# Fitting a minibinder to a strand of a DUF4232 protein

A tyrosine stands out on a strand of the target, a DUF4232 domain-containing protein from Micromonospora. The starting design, a 75-residue minibinder, gathers hydrophobic side chains around it. All structures and binding effects here are computed estimates that only experiments could confirm.

Target sequence: MVTPVRATLAGALALLLLAGATGCRRSRPAPAPGGDPATLGLTVTASQPSYRPGERVELRIRLTNPHAAGCRLSRVAAGGLSVSSLTRDGAAVPPTIGTAHFYRDFGGYLAENLVTVPPKGSVEFTLPADPQGPAGSALTTAAPDGRGGATLTWWPVDRPGAYRVTLRYLRPPASDLPADPCTTATGAGEVRFEVRG

Starting binder: MEDYDVDPYDKEAMLAFAREIVKDEEGIKSISVKFNEDRNSYIVTVAYESGSVSYFMETPSGFIMERHAPPYKEQ

Computed backbone of the complex, before any changes:
Amino acid sequence: MVTPVRATLAGALALLLLAGATGCRRSRPAPAPGGDPATLGLTVTASQPSYRPGERVELRIRLTNPHAAGCRLSRVAAGGLSVSSLTRDGAAVPPTIGTAHFYRDFGGYLAENLVTVPPKGSVEFTLPADPQGPAGSALTTAAPDGRGGATLTWWPVDRPGAYRVTLRYLRPPASDLPADPCTTATGAGEVRFEVRG
Amino acid sequence: MEDYDVDPYDKEAMLAFAREIVKDEEGIKSISVKFNEDRNSYIVTVAYESGSVSYFMETPSGFIMERHAPPYKEQ
């Protein structure tokens, strides 16, 4: 092809522009490393690259304080961690939605689990799949609802397939604590794993 | 919100608590209690005619009632 670069660029640019308009996926390039004051580091890995049927899927989450000052981050998944999307073999897997009513102070629980993370330091926790959820084994997240309870979301991971999970973190509110660099910061991450047939 | 000290290892206490909470609710199909090995404690399940379910259980974040809508079906 004598014009692989030019003809490809001209024709491919037209096609790429059309495809580019529709092909802007949310597969993330790495966030700007360490410099964005509104961005936390979020790394997520699966405990295994592949699970047998019936094995409990477990995600390991690491939150990193990129700031020059200490700040508080959650040492637990509840309240701050959410799943943005789940696919199995490239197809969206819908969640099941529910609610939780707490007979003890949920806001207090969330606040008790905010720990000081030194500059450039990290905190780690796990998100194991909940085997007794309404849809079987599921990654379960709890988002505060502003009324002392939570919205619960179950993302099933029990069927065989290649999974892709995107996650987001936003620090739970803690009105009794002074603001710090992490109060409004967010993090995003992605993980892949397989459940074998 | 009342403070509760329900013993999650006491089957009858768990069942009694759940029955009190849902006593005025409509459409209850069944109430059952079962030991859950993963939580090492009792869970009360309240099933509704609608297909909704409420679970009462002890969790690391406290004693909670979870309420789930009926399983979604593709329309």

That tyrosine is target Y103. The binder's fourth strand runs beside it, with F63, M65 and R67 making backbone hydrogen bonds to target Y103, H101 and T99, respectively. Each trial mutates the parent sequence, meaning the best binder so far. Residues belong to the binder unless marked as the target's.

## The flanks of the paired strands

In trial 1, I'd call S61F+E66Y neutral for predicted binding. Loop residue S61 rests against target F106 and Y109, and phenylalanine also reaches target F102 as the binder shifts. On the fourth strand, Y66 lies against target L152 and W154, just as E66 does. The added aromatic surface brings no evident benefit, so the parent sequence stays.

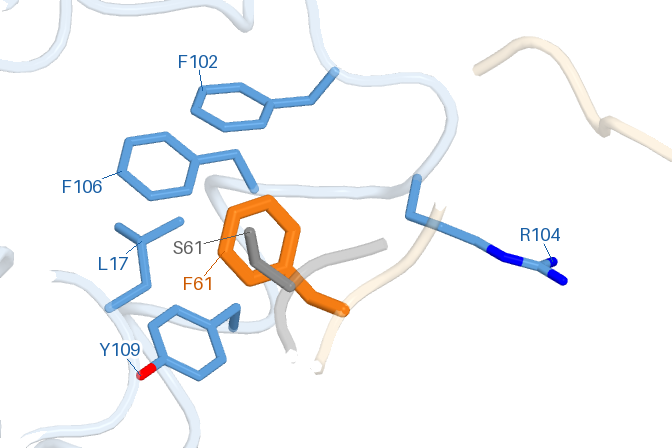
S61F near target F102, F106 and Y109, with the old side chain gray, the new one orange and target residues blue. The close-ups each come from a single predicted structure, whose polar contacts are dashed; the description keeps to bonds found in a majority of the models.

Once Y4A+D38A is made in trial 2, the binder is expected to grip about as tightly as the parent sequence, which is retained. These loop residues touch target Y103 and P131, respectively, while neither alanine keeps a lasting contact. The original contacts may be dispensable, or an accompanying shift of the binder may compensate.

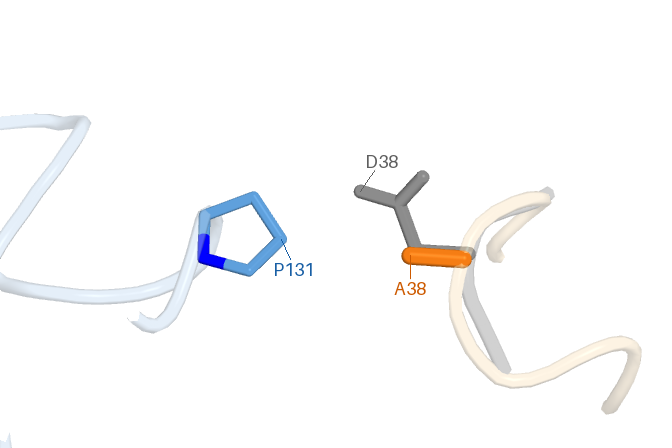
D38A beside target P131.

## The fourth strand and its neighbors

With M65F+A69E introduced in trial 3, predicted affinity falls. In the parent sequence, M65 pairs with target H101, and A69, farther along the strand, grazes target I97. The variant cannot be placed reliably, so the cost could come from the rigid ring, the new charge or both.

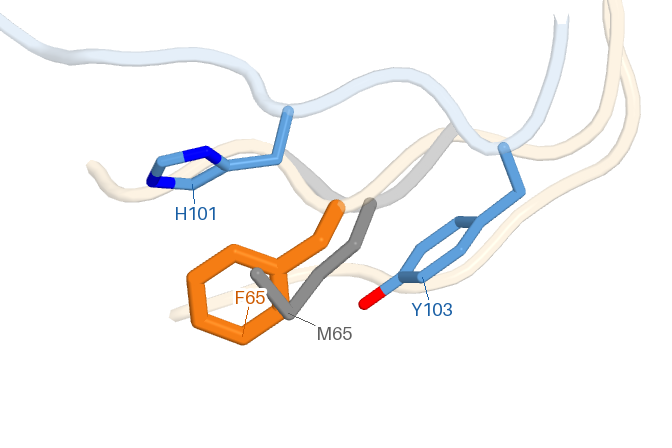
M65F with target H101 and Y103.

Trial 4, G62A+F63D, is predicted to reduce affinity sharply. G62 only brushes target R104, but F63 both pairs with and leans on target Y103. No dependable model of the new complex emerges. Aspartate plausibly sacrifices aromatic packing, while alanine may restrict a backbone shape that glycine allows.

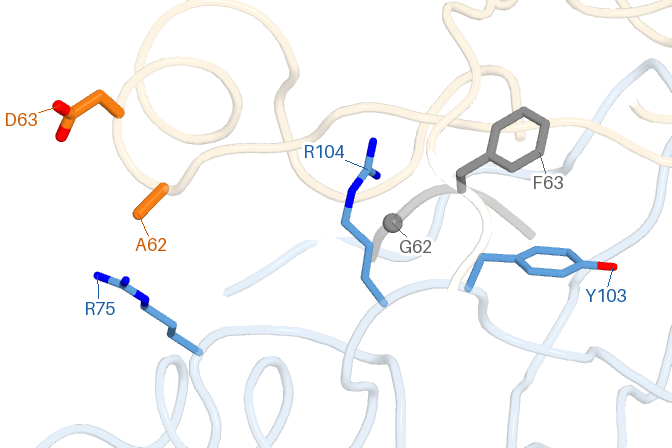
G62A+F63D overlaid on the earlier pose, near target Y103 and R104.

Trial 5 brings F56N+I64F: a much worse binder, by prediction. F56, on the third strand, lightly touches target Y103, and I64 sits against target F102. The variant's placement is uncertain, but asparagine may weaken the binder's sheet, and position 64 may prefer isoleucine, whose branching near the backbone suits strands.

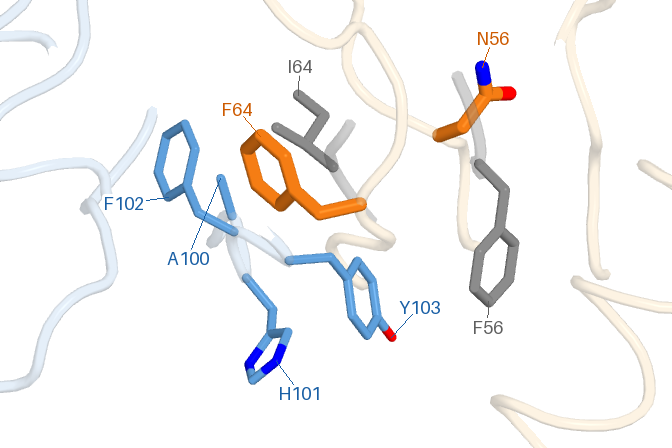
F56N+I64F overlaid on the earlier pose, near target H101, F102 and Y103.

In trial 6, the modelled interaction of D3I+M65Y loses strength against the parent sequence. Loop residue D3 has no stable target contact, and whether Y65 keeps the pairing with target H101 is unresolved. Both aromatic replacements of M65 accompany losses, hinting that flexible methionine fits better, though neither is tested alone. The starting design remains the parent sequence.

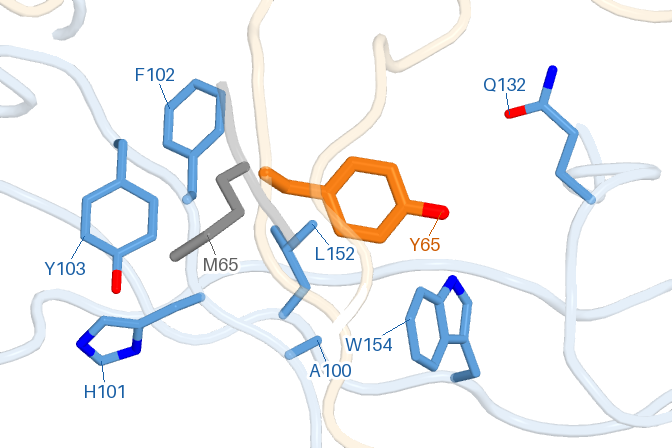
M65Y among target A100, H101, F102 and W154.

## The strand register

In trial 7, I'd call R39S+E66W a winner for predicted binding. Serine gives up the salt bridge from loop residue R39 to target D130. Position 66 leaves target L152 and W154 and instead makes a backbone hydrogen bond with target H101.

As the binder moves, F63 trades target Y103 for target F102 and R104, S61 gains a hydrogen bond to target Y109, and D38 leaves target P131. The register, meaning which residues pair across the strands, appears to slip by one position. That rearrangement may explain the gain, though neither mutation can be credited alone. Both enter the parent sequence.

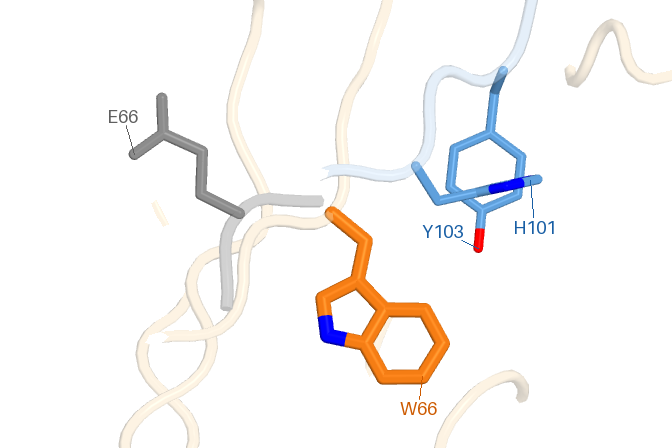
E66W beside target H101 and Y103, with the old binder overlaid on the new pose.

Once I64L+Y72Q is made in trial 8, the binder is expected to hold the target far more loosely. I64 now pairs with and presses against target Y103, while loop residue Y72 covers target P134 and A135. The variant's contacts are uncertain. Leucine favors strands less than isoleucine does, and glutamine lacks a ring to lay against proline, so either could contribute.

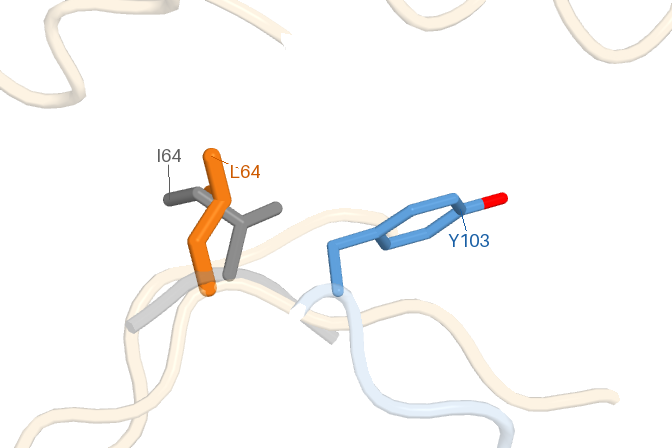
I64L overlaid on the earlier pose, beside target Y103.

With E2N+A69R introduced in trial 9, computed affinity drops steeply. Loop residue E2 only skims target Y103 and R104, whereas A69 nestles against target W154. A long, charged arginine may not fit there, although no reliable structure is available to check this.

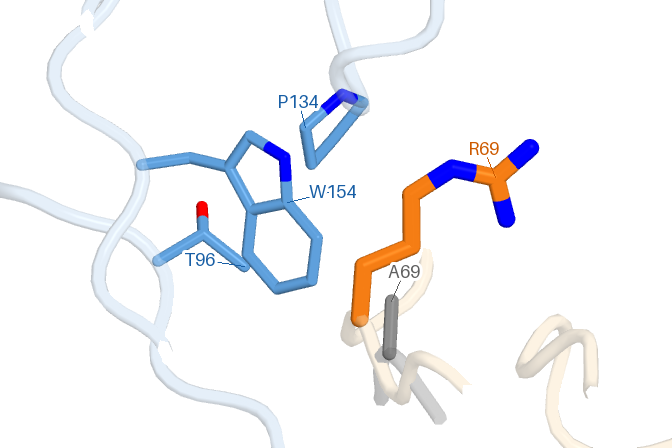
A69R near target T96, P134 and W154.

## The rim of the interface

Trial 10, N36I+N40D, is predicted to enhance affinity, and both mutations join the parent sequence. Position 36, on the first strand, grazes target Q132 before and after, while position 40, on the second, has no persistent target contact in either form. The contacts do not explain the gain, though isoleucine might steady the binder's sheet.

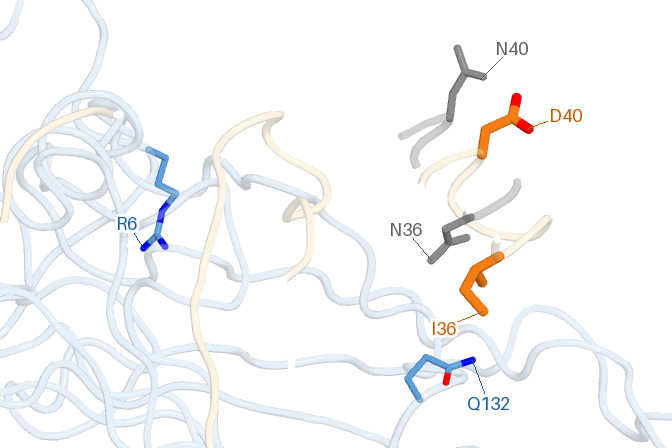
N36I+N40D with target R6 and Q132.

Trial 11 brings E2T+A69E: a far weaker predicted binder. Threonine loses E2's faint contact with target R104. The binder shifts, E69 still meets target W154, and M65 gains packing against target A100. Every charged replacement of A69 has accompanied a loss, suggesting that a small nonpolar residue suits this spot, but each comes with another mutation.

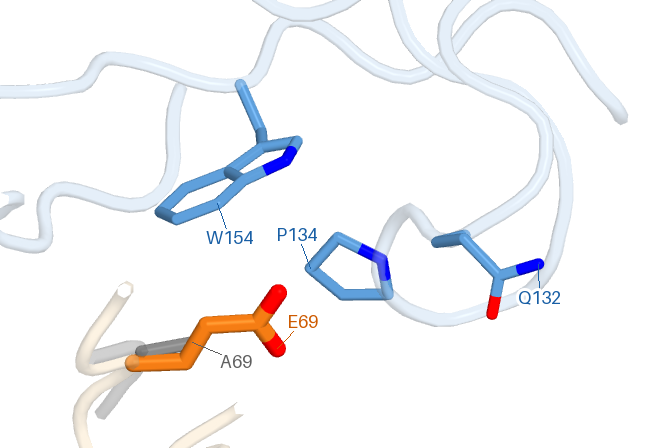
A69E near target Q132, P134 and W154.

In trial 12, the modelled interaction of E2H+D3T loses much of its strength. Light contacts from this loop to target Y103, R104 and D105 dwindle to Y103 alone. The shifted binder gains packing through Y55 and H68, but T59 leaves target F102, and I64 and W66 lose their backbone bonds to the target. The acidic pair may help orient the binder through attraction to target R104.

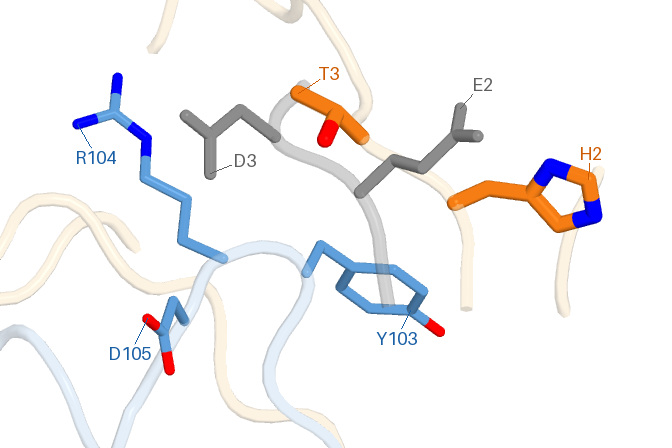
E2H+D3T beside target Y103, R104 and D105.

## The helix and the ends of the fourth strand

In trial 13, I'd call F17K+F63Y a loser for predicted binding. Helix residue F17 leans on target Y103, a contact that lysine gives up. In the shifted complex, Y63 keeps target R104 and Y109 but loses target F102. F56 moves against target Y103, apparently without making up for the lost hydrophobic packing.

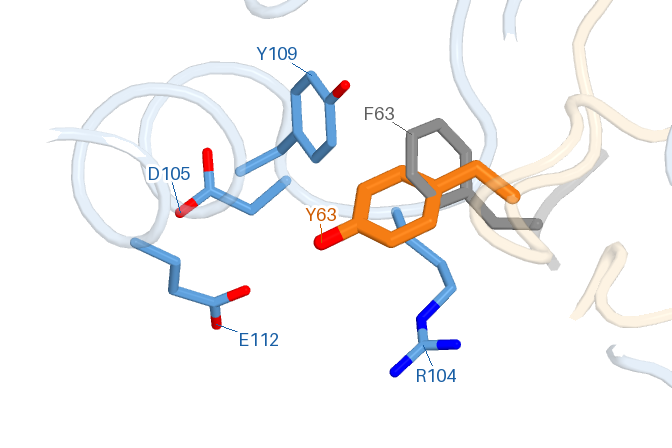
F63Y near target R104 and Y109.

Once H68V+P70R is made in trial 14, the predicted grip is far looser. H68 pairs with the backbone of target T99, whereas valine touches target P134 instead. Arginine loses the packing of loop residue P70 against target T96 and I97. The binder moves, and even the distant bond from I64 to target Y103 disappears, suggesting that this end helps align the whole strand.

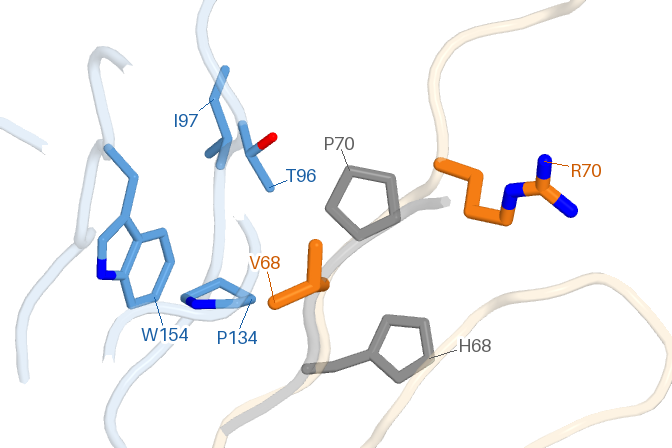
H68V+P70R with target T96, I97, P134 and W154.

## The face toward the target's loops

With S39R+Y55Q introduced in trial 15, predicted affinity rises, and both mutations are kept. Unlike serine, the restored arginine approaches target R56, a like charge that would ordinarily repel it. On the third strand, Y55 brushes target Q132 and G133, while glutamine brushes only Q132. M65 gains packing against target A100, but it also does so in trial 11, so the contacts leave this improvement largely unexplained.

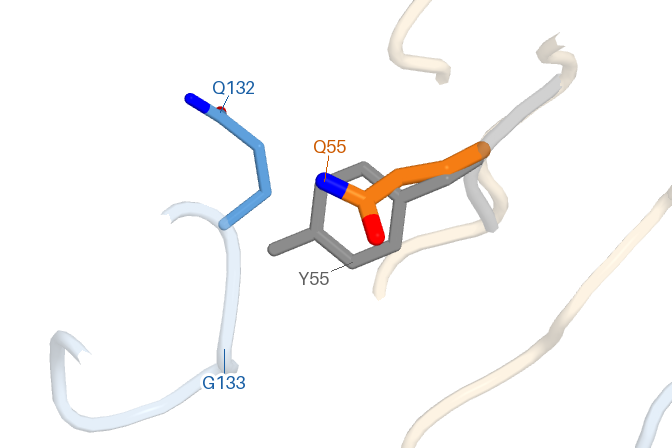
Y55Q beside target Q132 and G133.

## The whole interface

The best design of the series carries N36I+N40D+Y55Q+E66W and is predicted to bind far better than the start.

Its sequence: MEDYDVDPYDKEAMLAFAREIVKDEEGIKSISVKFIEDRDSYIVTVAYESGSVSQFMETPSGFIMWRHAPPYKEQ

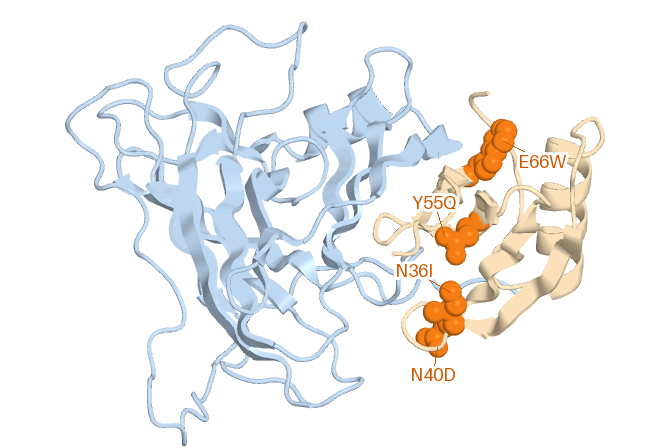
The final complex, with the target pale blue, the binder pale orange and side chains that differ from the start as orange spheres.

The predictions favor a binder strand whose I64, W66 and H68 pair with the backbone of target Y103, H101 and T99. Around it they favor hydrophobic packing: phenylalanine at 17 and isoleucine at 64 against target Y103, phenylalanine at 63 against target F102 and Y109, and flexible methionine at 65 against target A100 and F102. Farther along, R67 forms a salt bridge with target D130, a small alanine at 69 fits against target W154, and proline at 70 meets target T96 and I97.

Because the mutations come in pairs, these single-position preferences remain inferences. With that caution, the predictions favor keeping E2 and D3 acidic and avoiding charge at 17, 63, 69 and 70, aromatic rings at 65, and leucine or phenylalanine at 64.